Interviewer: The target is a nuclear transport factor 2 family protein from Dokdonella: MAFVLLSTLAACARVPDAKAIRSTIQAMAAAAEARRTGEVLDHVAADFTGNGGEFDRSALERLLRARVLAAQSLGVSIGDVEVELDGSRAIARFDVTLTDGSGRWLPDRRAVLRMTTGWRREGRGWLCYNANWAQR

The starting binder is a nanobody, numbered sequentially along its chain: QVQLQESGGGLVQAGGSLRLSCKASGIIVKKYLMTWYRQAPGKERELVALINTRSTIKTVDSVKGRFTISRDNVQNTVYLEMNNLKPEDTAVYYCNAQKDYSPALYWGQGTQVTVSS

Predicted starting complex, target first:
Amino acid sequence: MAFVLLSTLAACARVPDAKAIRSTIQAMAAAAEARRTGEVLDHVAADFTGNGGEFDRSALERLLRARVLAAQSLGVSIGDVEVELDGSRAIARFDVTLTDGSGRWLPDRRAVLRMTTGWRREGRGWLCYNANWAQR
Amino acid sequence: QVQLQESGGGLVQAGGSLRLSCKASGIIVKKYLMTWYRQAPGKERELVALINTRSTIKTVDSVKGRFTISRDNVQNTVYLEMNNLKPEDTAVYYCNAQKDYSPALYWGQGTQVTVSS
Repeated sequence: MAFVLLSTLAACARVPDAKAIRSTIQAMAAAAEARRTGEVLDHVAADFTGNGGEFDRSALERLLRARVLAAQSLGVSIGDVEVELDGSRAIARFDVTLTDGSGRWLPDRRAVLRMTTGWRREGRGWLCYNANWAQR
Repeated sequence: QVQLQESGGGLVQAGGSLRLSCKASGIIVKKYLMTWYRQAPGKERELVALINTRSTIKTVDSVKGRFTISRDNVQNTVYLEMNNLKPEDTAVYYCNAQKDYSPALYWGQGTQVTVSS
């Protein structure tokens, strides 16, 4: 009896999809701040497209590596994430605040990007298959 | 309209030097993250060196100490000085411009560098 109850409670304790997507976005931000471009891309679908098809996954990798290399100190902060679920797909909208230092302890520059991202469930996780962004 | 025109490539013996130029029109290079990439046959395009809007310079480890990026704001031109060239440096070299975190990217057509052993 108790053994079966614990098994069913563990199955019922699945992370809700919106929380899973938010956690994935936060993990990607932490990886970017740590300059771990490969870990960011682990959450990006192989068929990813960005900004109207101007970017595929390889182009996104090149962009990320150039931006990480260009910054002497990099801060990545995620604003409130609005998630709209539709079955195995989702849209997440949020602001990203980026700070970039050039050899000083204070950031030389701050930028805010508005992100609109498309997500799909793959196995037990979520992958970003589409992103559009613009600087605010 | 924006154009990036690379020049200065060619055939050179190992140990030799070349200077690549990227002359820009339609943008001001000082206002852009300017990057040199290279692509060898059958390989993906890879970053080589960059100079940002605050004149911070970075180079990848494989060319550090041999390649130097610089910017001439009067001539609106970015340079890549390549010294002690190796056959492994053989590639098409591309100039790239990106304004801060904008999605807009501009590419040159590339210039071939061939280093003979």

Where do they meet?

Designer: The site includes a helical stretch of the target from Arg62 to Ala70, loop residues Asn51, Glu54 and Phe55, and strands carrying Leu98, Arg109, Leu113 and Trp133. Every structure and binding effect described here is computed, not measured.

Interviewer: What comes of giving the binder arginine in place of Asn52 and glutamine in place of Leu105?

Designer: Asn52, in CDR2, hydrogen-bonds to the backbone of target Ala70, and Leu105, in CDR3, rests on target Phe55. The pair ranks lower. No reliable bound structure emerges, so the cause is unclear.

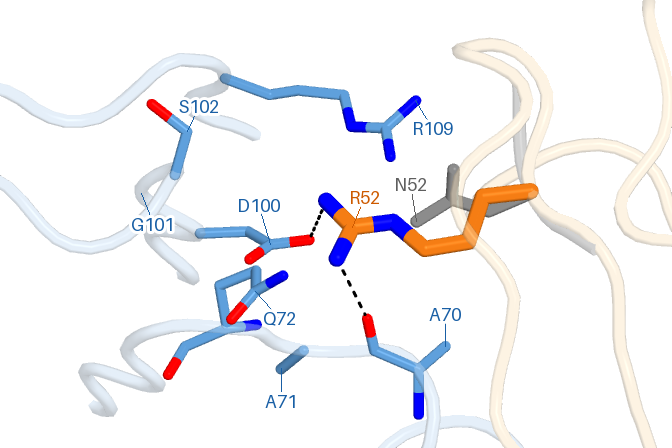
Arginine in place of Asn52 near target Ala70 and Arg109, with the old side chain gray, the new one orange and target residues blue. Here and below, any dashes link polar atoms that lie close in one sampled model; the text follows the consensus of the predictions, so the two can differ.

Interviewer: And methionine in place of Leu50, with glutamine in place of Asp100?

Designer: Leu50, in CDR2, covers target Ala66, Leu69 and Ala70. Binder Asp100, in CDR3, makes a backbone hydrogen bond to target Arg67 and a salt bridge with target Arg109. The edits are predicted to be damaging and leave the placement uncertain. Losing the charge pair may contribute.

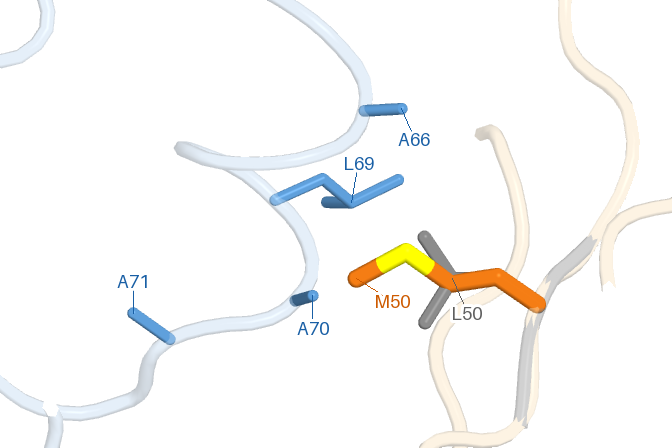
Methionine in place of Leu50, overlaid on the earlier pose beside target Ala66, Leu69 and Ala70.

Interviewer: What about serine in place of Gln98 and glutamate in place of Tyr101?

Designer: Both are in CDR3. Gln98 hydrogen-bonds to target Arg67, while Tyr101 nestles among target Arg67, Leu98, Ala111 and Leu113. This round is expected to reduce affinity. Its contacts are unresolved, but a carboxylate probably suits that largely hydrophobic patch poorly.

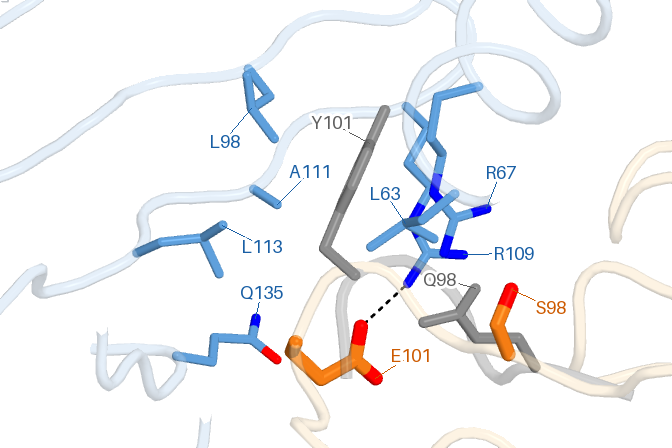
Glutamate in place of Tyr101 and serine in place of Gln98, near target Arg67, Leu98 and Leu113.

Interviewer: Tyrosine in place of both Leu50 and Asp100?

Designer: The leucine lies on the target helix, and the aspartate engages target Arg67 and Arg109. The variant ranks lower, with no dependable docking. Either ring might be too bulky.

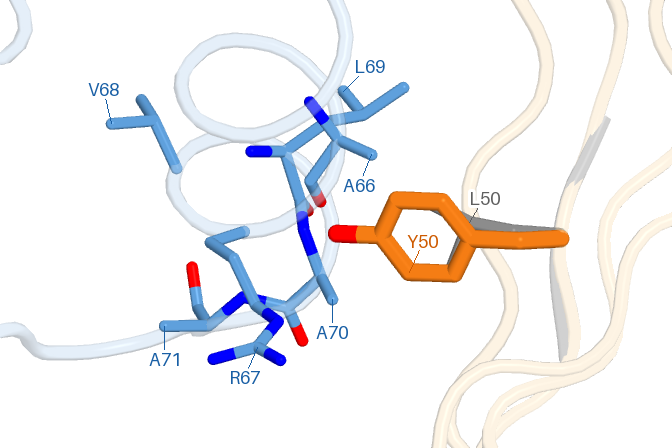
Tyrosine in place of Leu50, overlaid on the earlier pose beside target Ala66, Leu69 and Ala70.

Interviewer: Arginine in place of Leu50, and valine in place of Tyr101?

Designer: These residues cover hydrophobic patches around target Leu69 and Leu113, respectively. Replacing them is predicted to be damaging, so the starting design stays. The geometry is uncertain, though burying a charge and shrinking an aromatic residue could each be costly.

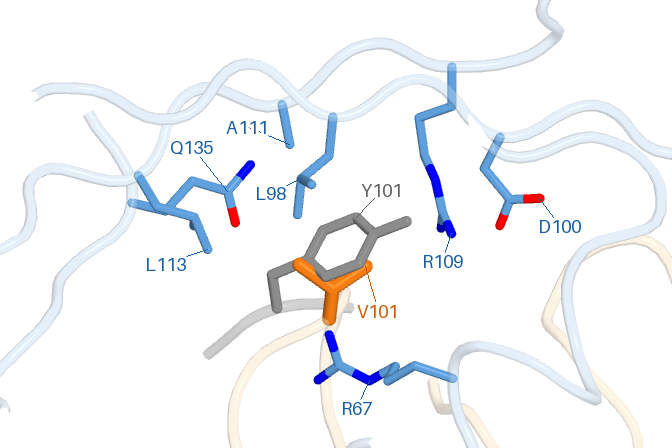
Valine in place of Tyr101, overlaid on the earlier pose near target Leu98, Ala111 and Leu113.

Interviewer: How about arginine in place of both Lys58 and Pro103?

Designer: Lys58, in CDR2, leans on target Leu69, and Pro103, in CDR3, on target Asn51 and Trp133. The pair ranks higher and becomes the best design so far. Arg58 adds a hydrogen bond to the backbone of target Leu69, while Arg103 only grazes target Glu54 and Phe55. Binder Tyr101 and Ser102 gain backbone hydrogen bonds to target Trp133 and Asn51. Those gains may outweigh the loss of the binder's Asn52 and Gln98 hydrogen bonds and its Asp100 salt bridge.

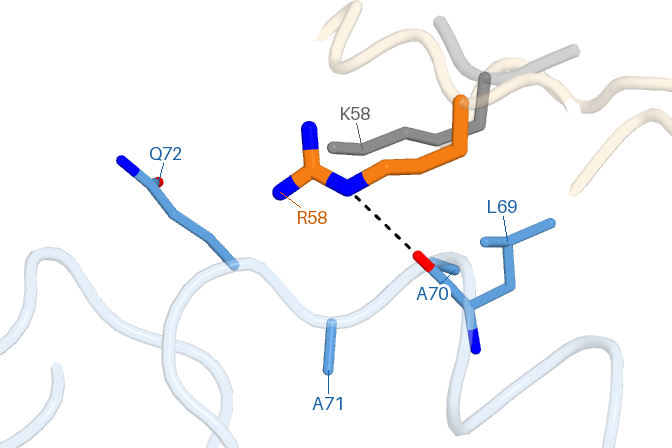
Arginine in place of Lys58, beside target Leu69 through Gln72.

Interviewer: From there, isoleucine in place of Lys31 and leucine in place of Gln98?

Designer: Lys31, in CDR1, has no lasting contact, and Gln98 now just brushes target Leu63 and Arg67. The variant ranks far lower. It finds no trustworthy placement, and such light contacts don't explain the drop.

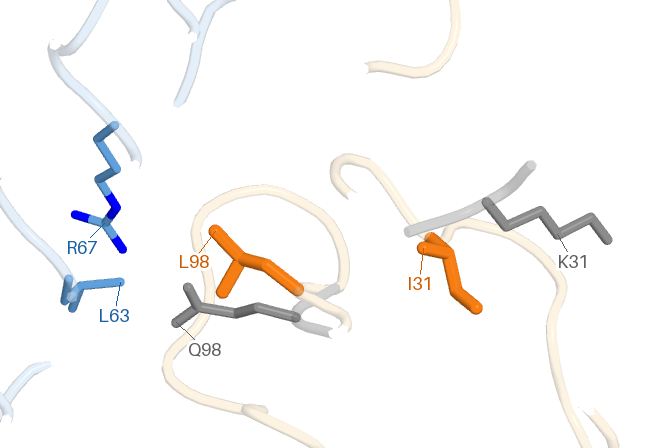
Leucine in place of Gln98 and isoleucine in place of Lys31, with target Leu63 and Arg67.

Interviewer: Glycine in place of both Arg58 and Ser102?

Designer: Arg58 holds target Leu69, and the Ser102 backbone bonds to target Asn51. The edits are expected to reduce affinity sharply. The complex is unresolved, but glycine removes the arginine's hydrogen-bonding group and may loosen CDR3.

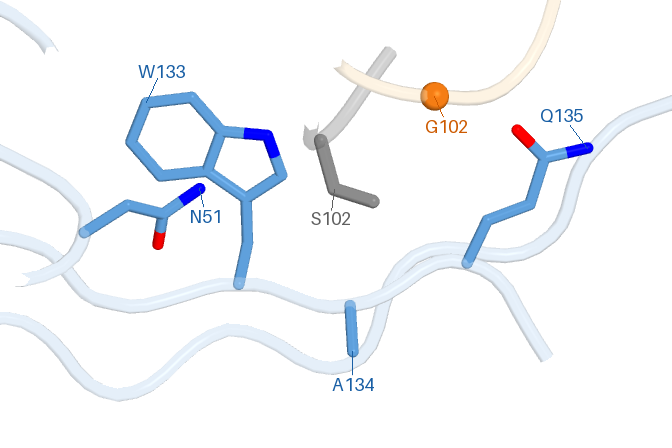
Glycine in place of Ser102, overlaid on the earlier pose near target Asn51 and Trp133.

Interviewer: Isoleucine in place of Arg58, with tryptophan in place of Gln98?

Designer: Arg58 bonds to the backbone of target Leu69, while Gln98 skims target Leu63 and Arg67. This is predicted to be very damaging, with no reliable structure. Isoleucine's side chain cannot donate that bond, and tryptophan may crowd the helix.

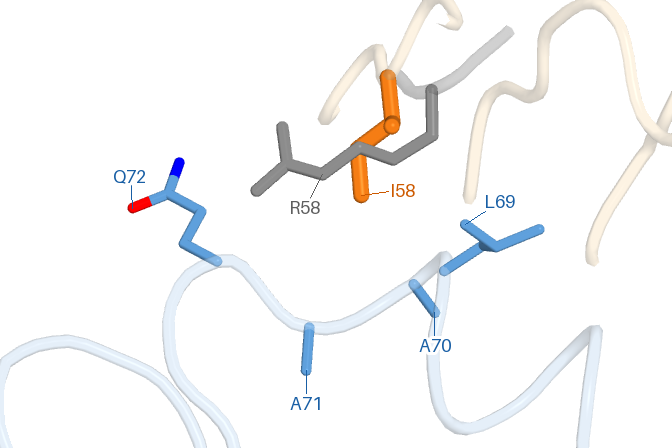
Isoleucine in place of Arg58, beside target Leu69 and Ala70.

Interviewer: What about arginine in place of Lys30 and glycine in place of Leu105?

Designer: Neither Lys30, in CDR1, nor Leu105 holds the target steadily at this stage. The round ranks far higher, and both edits join the best design so far. Arg30 makes no lasting contact, and Gly105 only brushes target Glu54. However, binder Ala104 now settles against Glu54 with a backbone hydrogen bond, and Gln98 regains its bond to target Arg67. Glycine may let CDR3 seat better, though its effect isn't isolated.

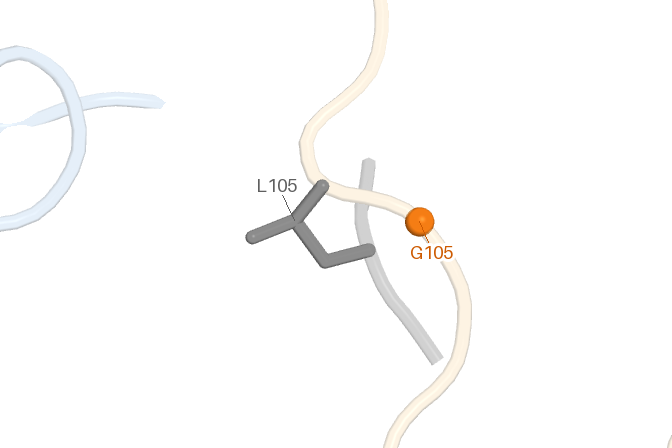
Glycine in place of Leu105, with no target residue close enough to draw.

Interviewer: And lysine in place of Arg58, with proline in place of Arg103?

Designer: Arg58 bonds to target Leu69, and Arg103 now forms a salt bridge with target Glu54. Reverting them ranks far lower. Their original packing returns, as does the Asn52 hydrogen bond, but binder Gln98, Tyr101 and Ser102 each lose one. One or both arginines may support that wider network.

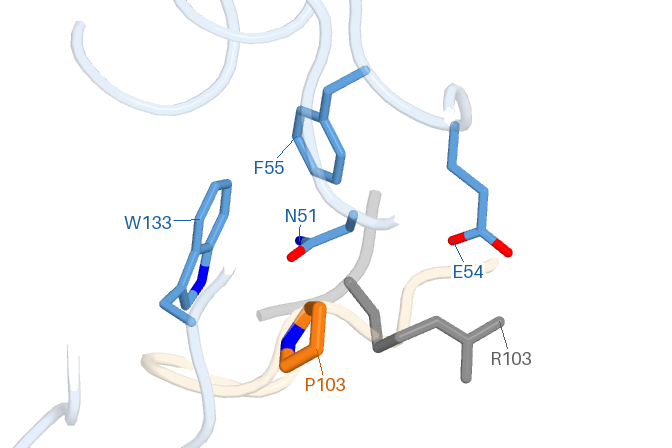
Proline in place of Arg103, among target Asn51, Glu54, Phe55 and Trp133.

Interviewer: Serine in place of Asn52, and asparagine in place of Arg54?

Designer: Asn52 grazes target Ala70. Arg54, also in CDR2, pairs with target Asp100 but lies against the like-charged target Arg109. The edits are predicted to be tolerated, ranking about level, and aren't kept. Ser52 has no steady contact and Asn54 scarcely reaches Arg109, so lost attraction and relieved repulsion may cancel.

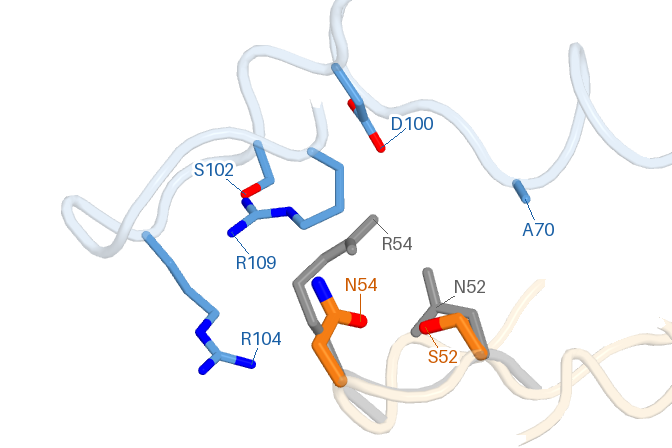
Asparagine in place of Arg54 and serine in place of Asn52, near target Ala70, Asp100 and Arg109.

Interviewer: Tyrosine in place of Leu50, with isoleucine in place of Arg103?

Designer: Leu50 sits on the target helix, and Arg103 pairs with target Glu54. A large loss of affinity is expected. No dependable placement emerges, but crowding and the missing salt bridge are plausible causes.

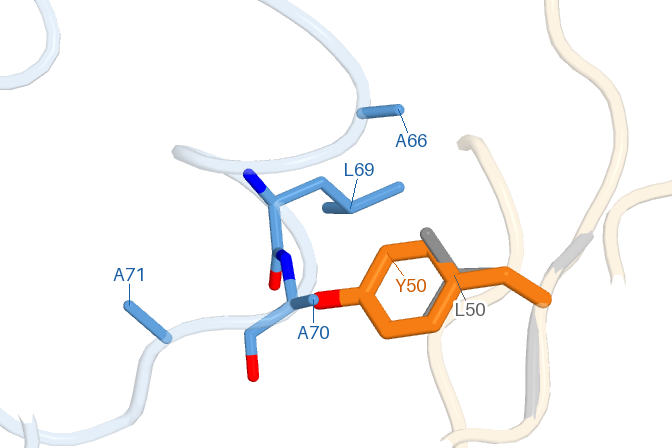
Tyrosine in place of Leu50, overlaid on the earlier pose near target Ala66, Leu69 and Ala70.

Interviewer: Histidine in place of Thr56, and threonine in place of Ser102?

Designer: Thr56, in CDR2, skims target Ala70 and Gln72. Ser102 bonds to target Asn51 and rests on target Trp133 and Ala134. The ranking is essentially unchanged, and neither edit is carried forward. His56 stays peripheral and Thr102 keeps serine's contacts, which probably explains the tolerance, although Tyr101 loses its bond to target Gln135.

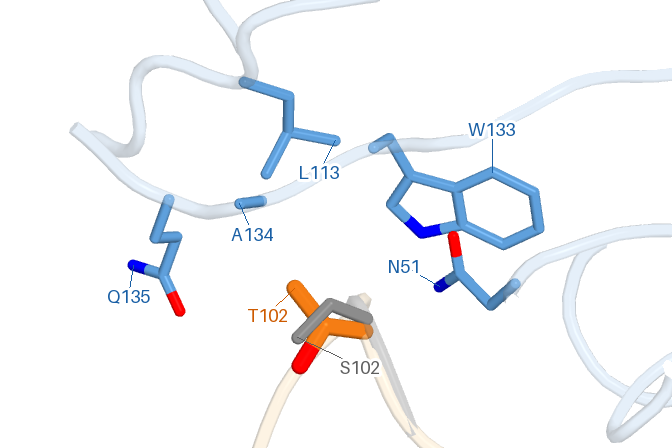
Threonine in place of Ser102, beside target Asn51, Trp133 and Ala134.

Interviewer: How does valine in place of both Gln98 and Tyr101 fare?

Designer: Gln98 bonds to target Arg67, while Tyr101 fills the hydrophobic patch and makes backbone bonds to target Trp133 and Gln135. The pair ranks lower. Val98 merely brushes Arg67, and Val101 no longer reaches target Leu98, Ala111 or Gln135. Valine seems too short at one or both positions.

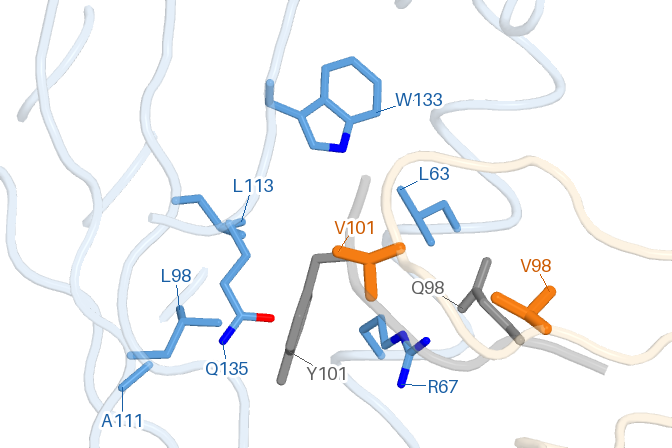
Valine in place of Tyr101 and Gln98, near target Arg67, Leu98, Ala111 and Leu113.

Interviewer: Lysine in place of Arg54, and asparagine in place of Arg103?

Designer: The arginines pair with target Asp100 and Glu54, respectively. The edits are predicted to be damaging. Both salt bridges give way to glancing contacts. Since losing Arg54 is tolerated in an earlier round, position 103 is the likelier cause.

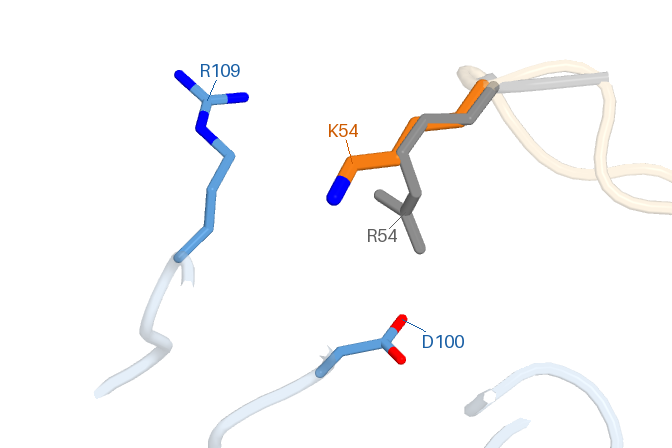
Lysine in place of Arg54, near target Asp100 and Arg109.

Interviewer: Isoleucine in place of Leu50, with tryptophan in place of Arg58?

Designer: Leu50 covers target Ala66, Leu69 and Ala70, and Arg58 bonds to the Leu69 backbone. The variant ranks far lower. Ile50 keeps the same partners, whereas Trp58 lies on Leu69 without the hydrogen bond, which suggests position 58 matters more. Binder Leu47 also shifts from Leu69 to Ala66, and Arg54 loses its salt bridge.

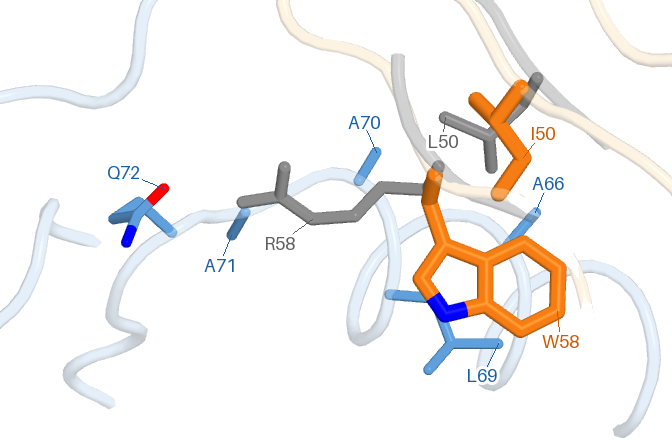
Isoleucine in place of Leu50 and tryptophan in place of Arg58, beside target Ala66, Leu69 and Ala70.

Interviewer: Which design is best overall?

Designer: The one with arginine in place of Lys30, Lys58 and Pro103, and glycine in place of Leu105. It ranks far above the start, with a confidently predicted interface: QVQLQESGGGLVQAGGSLRLSCKASGIIVRKYLMTWYRQAPGKERELVALINTRSTIRTVDSVKGRFTISRDNVQNTVYLEMNNLKPEDTAVYYCNAQKDYSRAGYWGQGTQVTVSS

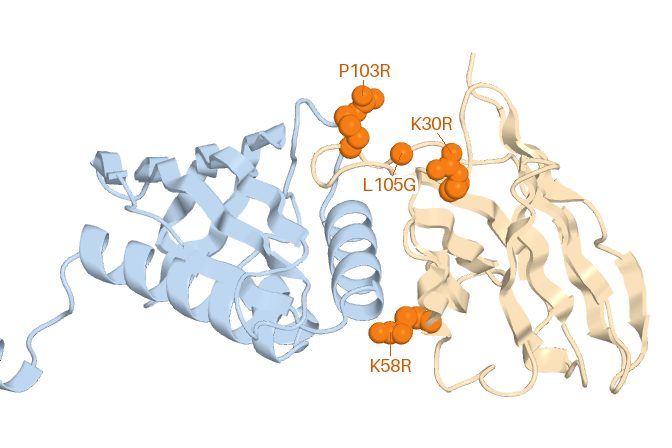
The final complex, with the target pale blue, the binder pale orange and side chains that differ from the start as orange spheres.

Interviewer: So what does this target want from a binder?

Designer: Along the target helix, the predictions favor leucine at binder position 50 for hydrophobic packing, arginine at 58 to reach the Leu69 backbone, and glutamine at 98 to bond with Arg67. Framework residues Tyr37 and Leu47 add packing there.

Further along CDR3, they favor tyrosine at 101 on the hydrophobic strand patch, serine or threonine at 102, and arginine at 103 facing target Glu54. Glycine at 105 may help the neighboring backbone reach that glutamate.

Binder positions 52, 54 and 56 appear to accept some polar alternatives. The predictions argue against bulk or charge at 50, a small or acidic residue at 101, and replacing Arg58, Gln98 or Arg103. Because every round pairs two edits, each single-position preference remains an inference.